Engineer: The target is Archease, from bacteria: MAAKRGGGRKAPAPSFSLLPHTSEASVRAHGRTWAELHMNAAKGLMALWGLDAGKAQWNEKVSFQSDTPEDLLVVWLEELVYRLSARGEVWAGGRAVEATGRSLALNASWRALGEGERPAREVKAATYHGLKVERAAGLFSATVILDV

The starting minibinder is: MLEVVLRDADGNVLAEYTLKDGEQVEVEIGGIRLVFNVSDLSPGGRVSHREIVFNDDVSAEEVRAAVEAAIERAR

A model of the two together, with the target as the first chain:
Amino acid sequence: MAAKRGGGRKAPAPSFSLLPHTSEASVRAHGRTWAELHMNAAKGLMALWGLDAGKAQWNEKVSFQSDTPEDLLVVWLEELVYRLSARGEVWAGGRAVEATGRSLALNASWRALGEGERPAREVKAATYHGLKVERAAGLFSATVILDV
Amino acid sequence: MLEVVLRDADGNVLAEYTLKDGEQVEVEIGGIRLVFNVSDLSPGGRVSHREIVFNDDVSAEEVRAAVEAAIERAR
């Protein structure tokens, strides 16, 4: 691995910087497994929305296939975005039953958005901008920029 | 076509129905609002089957009534 370690010892490794007056936000996620990467990315999106998992109300499986890990991550986060915006359905956890670089299947738990409950921020899309799933020292990492 | 299956916490089928393109069904069961439609806009592609397993016990009578009412409204 020839990843360039930044000589930036001056800046402790912040997870991200917020840019004032932008329509962008990001989630940086890590995982020792593919499953952890995807679950942690989804948790980051939930945190951005300011939505708690709450009490799961139903289980409903989801599965995805993609040619690249980057595409798979985007498709997964887009599912969460779509369900919230189009159906008022909130991800409430669950476990991956399969997770590889090209596939993700979950026994997912869901709940309905409560009356009057709104995300703190709207998310229009997960984007591919600068997206790369990297693996170093047994840890998968990715930063997904969101269009807000 | 969208096939919808609703199950109780034990896995028993409470209702099963099919929606045609253009139909949308809103069902409220125990305070849970669910919307079913045929959607080509899902990120993972066309959804043709949804199987919902409720976590808490739901009344089979409540589910049947709610589904019947929702289908009637969609006609």

Analyst: All the structures and binding outcomes here are computed predictions, not measurements.

Engineer: The first variant makes two swaps in the binder, L41I and I52F. Leu41, in a loop, grazes target Tyr82, while Ile52, on strand 5, rests against target Trp58 and Glu60. Would these swaps disrupt binding?

Analyst: Yes, predicted binding falls sharply, so the starting design remains our reference. Ile41 meets target Glu79, and Phe52 keeps only Trp58. The binder shifts, pulling its Pro43 off target Glu78 and Glu79 and its Ile32 off target Gln57. The ring may be too bulky, though either swap could be responsible.

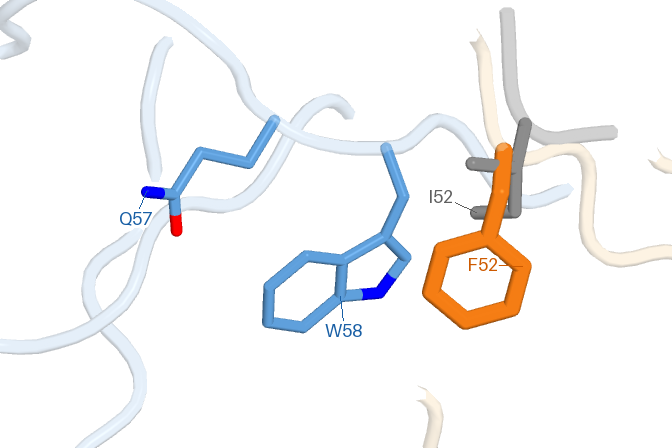
I52F beside target Gln57 and Trp58, with the old binder laid onto the new pose, the old side chain gray, the new one orange and target residues blue. Each close-up shows one of several predicted models, with close polar atoms joined by dashes; the text counts only contacts that most of the models share.

Engineer: Next are S42F and R50W. Loop residue Ser42 brushes target Tyr82. Arg50, on strand 5, forms salt bridges with target Glu60 and Glu89, though it also lies near target Arg83 and Arg87. How does this variant stack up against the reference?

Analyst: Far behind it in the prediction, with no reliable placement on the target. Tryptophan cannot pair its charge with glutamates, which is a plausible cause, but Phe42 adds bulk too.

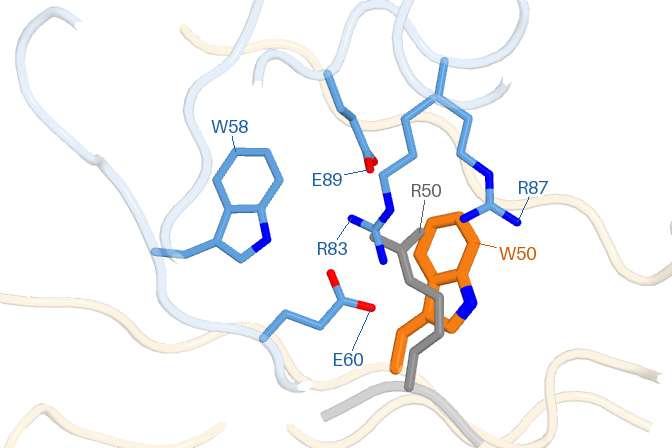
R50W overlaid on the earlier pose, near target Trp58, Glu60, Arg83, Arg87 and Glu89.

Engineer: Now R33N, F54N, N55G and D56S. Arg33 skims target Ala112, and Phe54 skims target Gln57 and Trp58. Asn55 hydrogen-bonds to target Ala56, Gln57 and Asn59 and lies against Gln57 and Trp58. Asp56 pairs with target Lys55. Does this set hurt binding?

Analyst: Yes, predicted binding suffers badly, and no dependable pose emerges. Removing an aromatic ring, a polar side chain and a charge in a row may loosen the end of strand 5, but the four effects can't be separated.

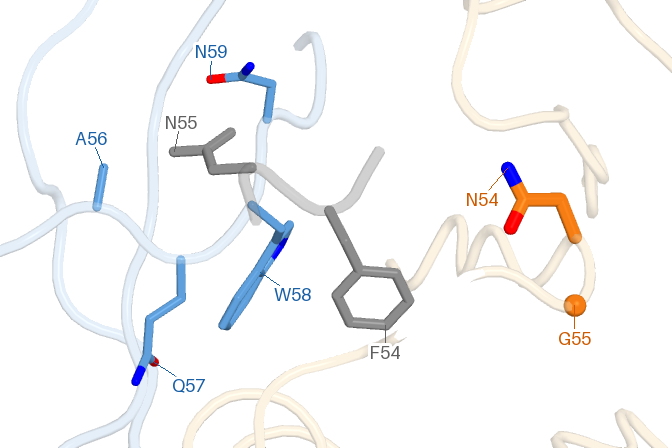
N55G and F54N overlaid on the earlier pose, beside target Ala56, Gln57, Trp58 and Asn59.

Engineer: What about R33P alone? Arg33, on strand 4, makes only glancing contact with target Ala112. Is this an improvement?

Analyst: Yes, a predicted improvement, and it becomes the reference. Pro33 settles against Ala112. Its compact, nonpolar ring probably suits that methyl group better than a long, charged chain does, and it may stiffen the backbone.

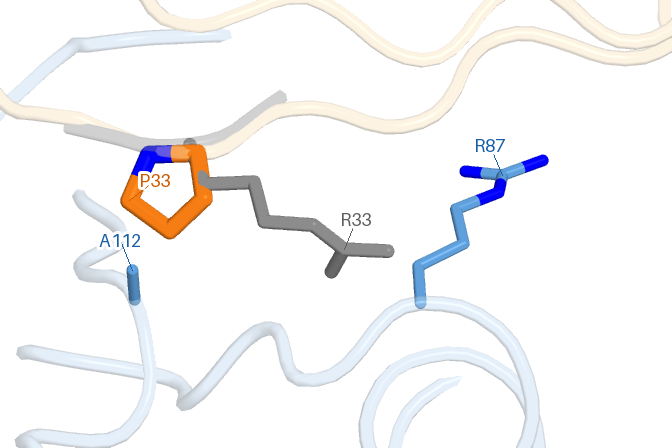
R33P with target Arg87 and Ala112.

Engineer: Take N37Y with F54L. Asn37, on strand 4, has no consistent target contact, and Phe54 only brushes target Gln57 and Trp58. Does this variant weaken or strengthen the association?

Analyst: It is predicted to weaken it greatly, leaving no trustworthy pose. The old contacts don't explain that. Phe54 may support the binder's own fold, or Tyr37 may lack room.

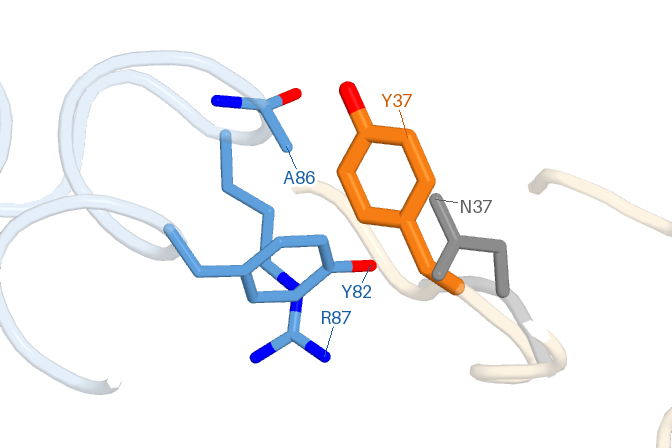
N37Y overlaid on the earlier pose, near target Tyr82, Ala86 and Arg87.

Engineer: Next come Y17H, S39D, P43D and N55A. Tyr17 is off the interface, and Ser39 now just grazes target Tyr82. Pro43, in the short helix, sits against target Glu78, Glu79 and Tyr82, and Asn55 has its hydrogen bonds to target Ala56, Gln57 and Asn59. Following these swaps, how does the binder compare?

Analyst: It is predicted to bind comparably, so the reference stays. His17 and Asp39 change little, while Asp43 loses contact. Ala55 gives up target Ala56, Trp58 and Asn59 but keeps its packing and backbone hydrogen bond with Gln57. Neither Pro43 nor the Asn55 side chain seems indispensable, though gains could be masking losses.

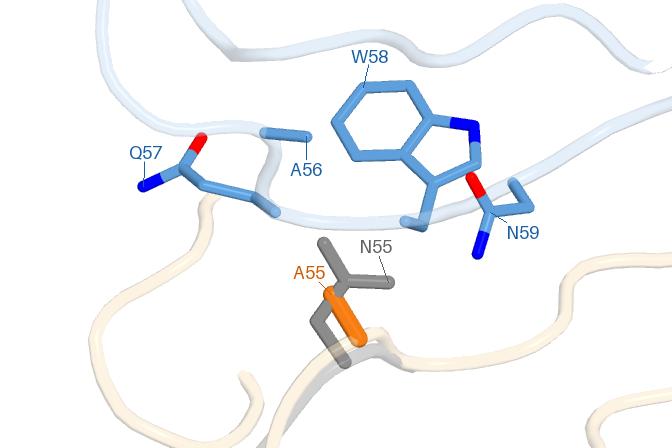
N55A beside target Ala56, Gln57, Trp58 and Asn59.

Engineer: Suppose N55A comes with G44S instead. Asn55 has those same contacts, and Gly44, in the helix, lightly touches target Phe64 and Val75. Would this pair disrupt binding?

Analyst: No, it enhances predicted binding, and both swaps carry forward. Ala55 again holds target Gln57, through a backbone bond that needs no particular side chain. Ser44 only skims target Phe64, so the contacts offer no clear reason for the gain, and neither swap is isolated.

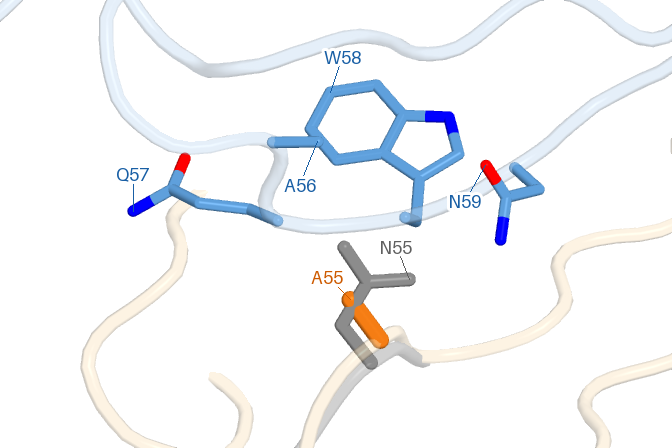
N55A with target Ala56, Gln57, Trp58 and Asn59.

Engineer: Now V53Q. Val53, on strand 5, makes a backbone-to-backbone hydrogen bond with target Asn59. How does that stack up against the reference?

Analyst: Roughly level in the prediction, so it isn't kept. Gln53 makes the same bond, and binder Arg50 gains contact with target Arg87. Strands pair through their main chains, which probably explains the tolerance.

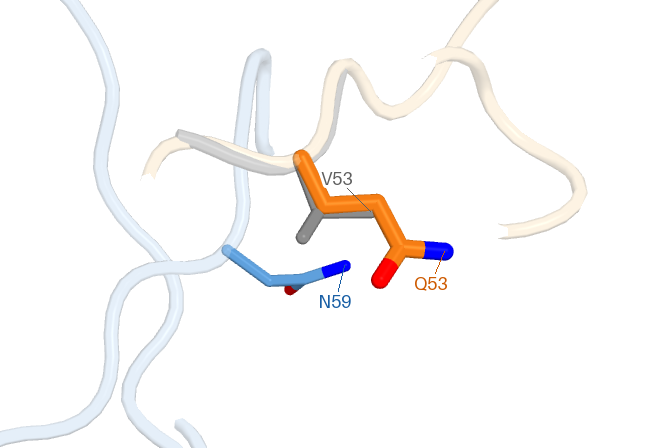
V53Q beside target Asn59.

Engineer: And V53Q together with Q24R? Val53 has its backbone bond to target Asn59, while Gln24, on strand 3, makes no lasting contact. Does this hurt binding?

Analyst: No, it is predicted to help, and this variant becomes the reference. Gln53 keeps the bond, and Arg24 stays off the target. Since V53Q alone is neutral, Q24R seems to make the difference, by itself or in combination. The contacts don't show how.

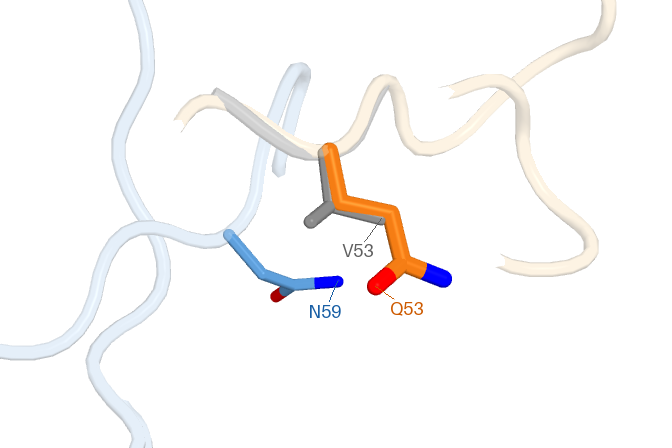
V53Q with target Asn59.

Engineer: Next, L41P and Q53E. Leu41 grazes target Tyr82, and Gln53 pairs its backbone with target Asn59. Does this represent an improvement?

Analyst: No, a predicted regression, although both contacts survive. Proline may constrain the loop awkwardly, or the new negative charge may sit poorly near target Glu60. Both explanations are tentative.

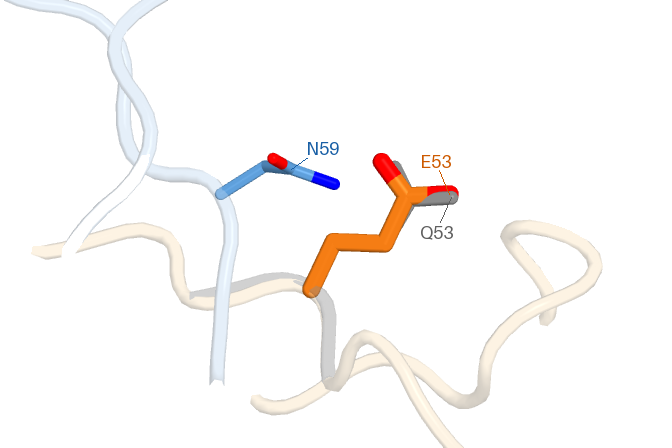
Q53E beside target Asn59.

Engineer: Consider P43K and R50H. Pro43 lies on target Glu78, Glu79 and Tyr82. Arg50 bridges target Glu60 and Glu89 and leans on target Arg87. Do these weaken or strengthen the association?

Analyst: They weaken it severely in the prediction, and the binder finds no convincing position. Histidine is shorter than arginine and mostly uncharged, so it is unlikely to hold both glutamates. An earlier variant tolerates losing Pro43, which points toward R50H, though lysine could bring its own problems.

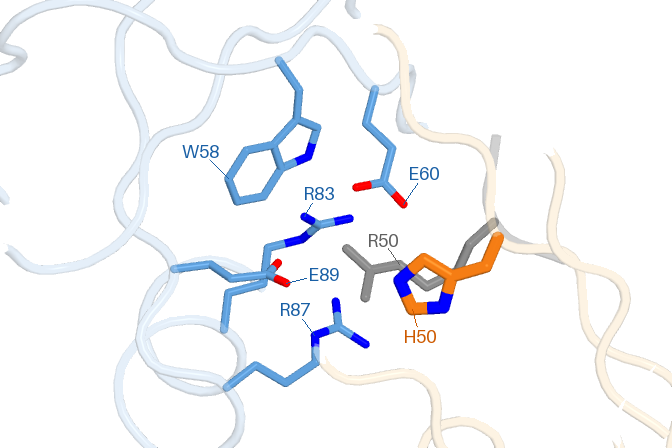
R50H overlaid on the earlier pose, near target Trp58, Glu60, Arg83, Arg87 and Glu89.

Engineer: Now I32Y and E51R. Ile32, on strand 4, nestles against target Gln57 and Trp58, while Glu51, on strand 5, brushes target Asn59 and Glu60. Following these swaps, how does the binder compare?

Analyst: It is predicted to bind far worse than the reference, with no settled pose. Tyrosine may overfill the space beside Trp58, or reversing the charge next to binder Arg50 may upset strand 5.

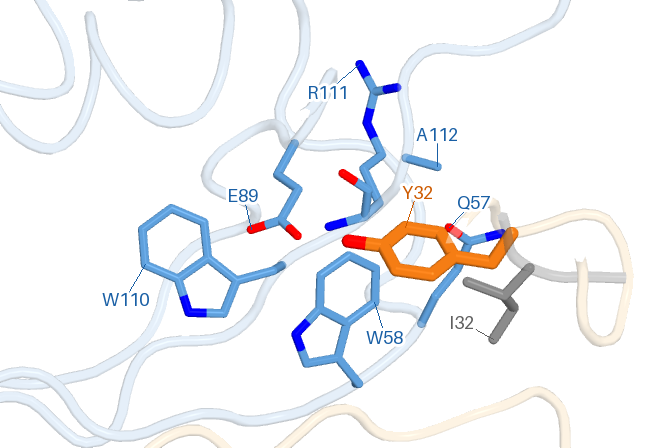
I32Y overlaid on the earlier pose, among target Gln57, Trp58, Glu89, Trp110, Arg111 and Ala112.

Engineer: G45A adds one methyl group in the helix, where Gly45 has no regular target contact. Would it disrupt binding?

Analyst: Yes, predicted binding is heavily disrupted. Ala45 doesn't reach the target either, but other contacts rearrange. Binder Ser42 and Ser44 gain hydrogen bonds to target Glu79, and binder Val35 meets target Arg87, while binder Asp40 loses its salt bridge to that arginine. Glycine may permit a backbone shape or a tight fit that alanine can't, and the added contacts don't compensate.

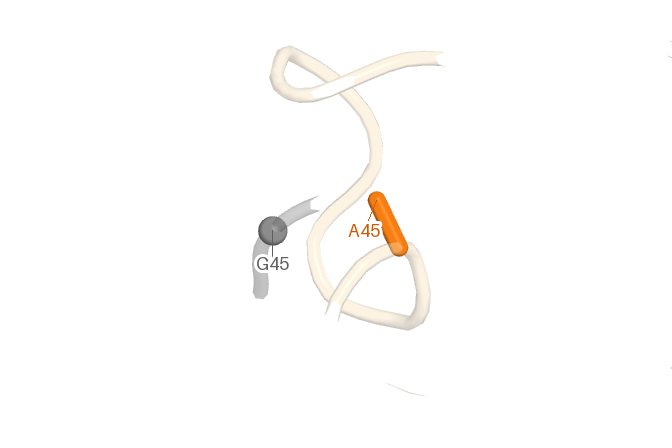
G45A, with no target residue close enough to be drawn.

Engineer: Next are S42L and I52Y. In the reference, Ser42 rests on target Tyr82 and Ile52 on target Trp58. How does this variant stack up?

Analyst: Far behind, by prediction, and without a credible pose. Both positions have now taken larger side chains twice with poor results. That suggests limited room, although each time a second swap clouds the cause.

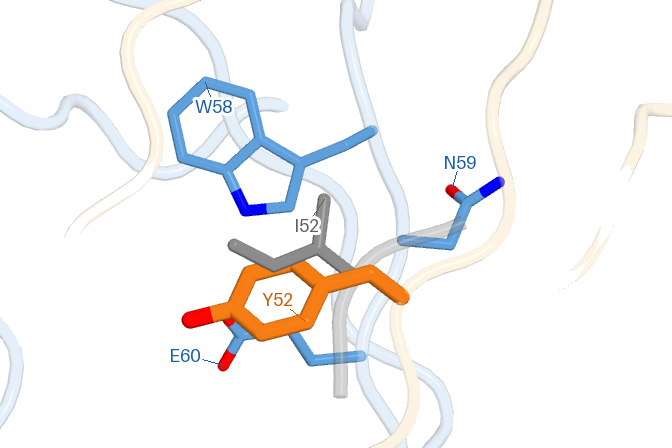
I52Y beside target Trp58, Asn59 and Glu60.

Engineer: Take K20Q, V35I, V38A and S48G. Val35, on strand 4, just reaches target Arg87. Lys20, Val38 and Ser48 are loop residues with no persistent target contact. Does this set hurt binding?

Analyst: No, it helps predicted binding, and all four join the reference. Ile35 packs against Arg87, its extra carbon plausibly reaching the nonpolar stem of that side chain. The other three stay off the target. Binder Leu41 now lies on target Tyr82 and hydrogen-bonds to it through the backbone, while binder Pro43 trades Tyr82 for target Phe64. The loop may be seated better, but no single swap earns the credit.

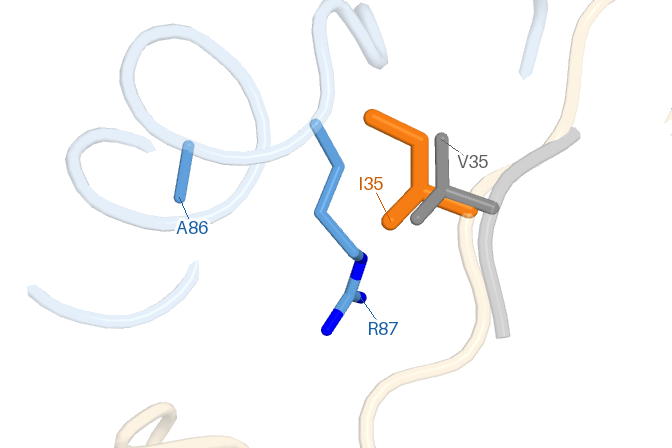
V35I with target Ala86 and Arg87.

Engineer: Now P33V, D40Q, S44N and E51R. Pro33 sits on target Ala112. Asp40 lies against target Tyr82 and pairs with target Arg87. Ser44 now hydrogen-bonds to target Glu79 through both backbone and side chain, and Glu51 skims target Asn59 and Glu60. Is this an improvement?

Analyst: No, a large predicted regression, with no reliable docking. Glutamine lacks the charge for the salt bridge, asparagine may not reproduce serine's geometry, and the helpful proline is gone. Any of these could matter, as could E51R.

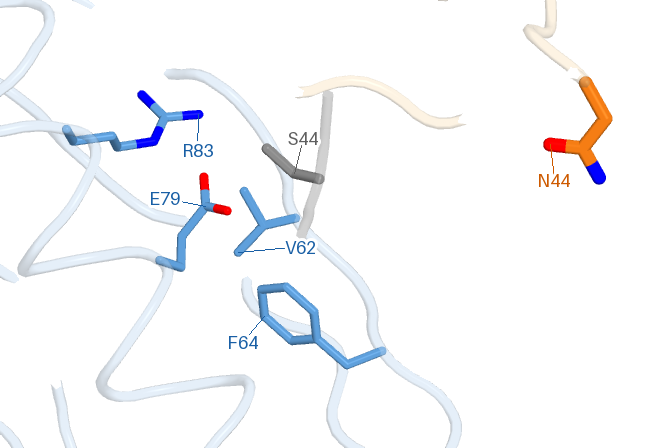
S44N overlaid on the earlier pose, near target Val62, Phe64, Glu79 and Arg83.

Engineer: What about I32T and R50Y? Ile32 packs against target Gln57 and Trp58, and Arg50 holds target Glu60 and Glu89. Does this weaken or strengthen the association?

Analyst: It is predicted to weaken it drastically, and the pose becomes uncertain. Threonine offers Trp58 less nonpolar surface, and tyrosine can't make the salt bridges. Either loss could be enough.

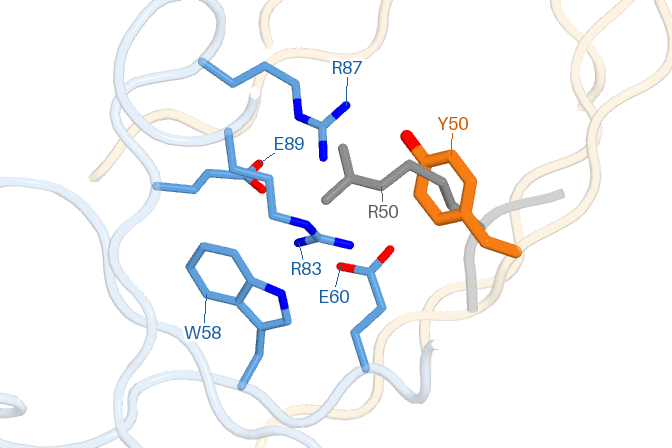
R50Y overlaid on the earlier pose, near target Trp58, Glu60, Arg83, Arg87 and Glu89.

Engineer: Which design comes out best overall?

Analyst: The one carrying K20Q, Q24R, R33P, V35I, V38A, G44S, S48G, V53Q and N55A. It is predicted to bind far better than the start, with a confidently modelled interface. Its sequence is: MLEVVLRDADGNVLAEYTLQDGERVEVEIGGIPLIFNASDLSPSGRVGHREIQFADDVSAEEVRAAVEAAIERAR

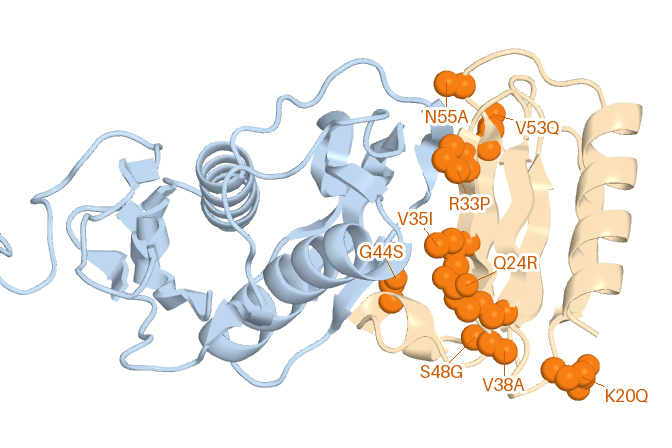
The final complex, with the target pale blue, the binder pale orange and side chains that differ from the start as orange spheres.

Engineer: So what does this target want from a binder?

Analyst: The predictions favor backbone pairing from binder positions 53 and 55 to target Asn59 and Gln57, where the side chains have some freedom. They favor aliphatic residues at 32, 34 and 52 around target Trp58, proline at 33 against target Ala112, and isoleucine at 35 against target Arg87.

The preferred design also matches charges, with binder Arg50 to target Glu60 and Glu89, binder Asp40 to target Arg87, and binder Asp56 to target Lys55. Binder residues 40 to 42 cover target Tyr82. Binder Pro43 fits against target Phe64, Val75, Glu78 and Glu79, and binder Ser44 hydrogen-bonds to that last glutamate.

The clearest thing to avoid in the binder is alanine in place of Gly45. The predictions also disfavor replacing Arg50, Ile32 or Phe54, putting aromatics at 52, adding bulk at 42 and reversing the charge at 51, though those changes only ever appear alongside other swaps.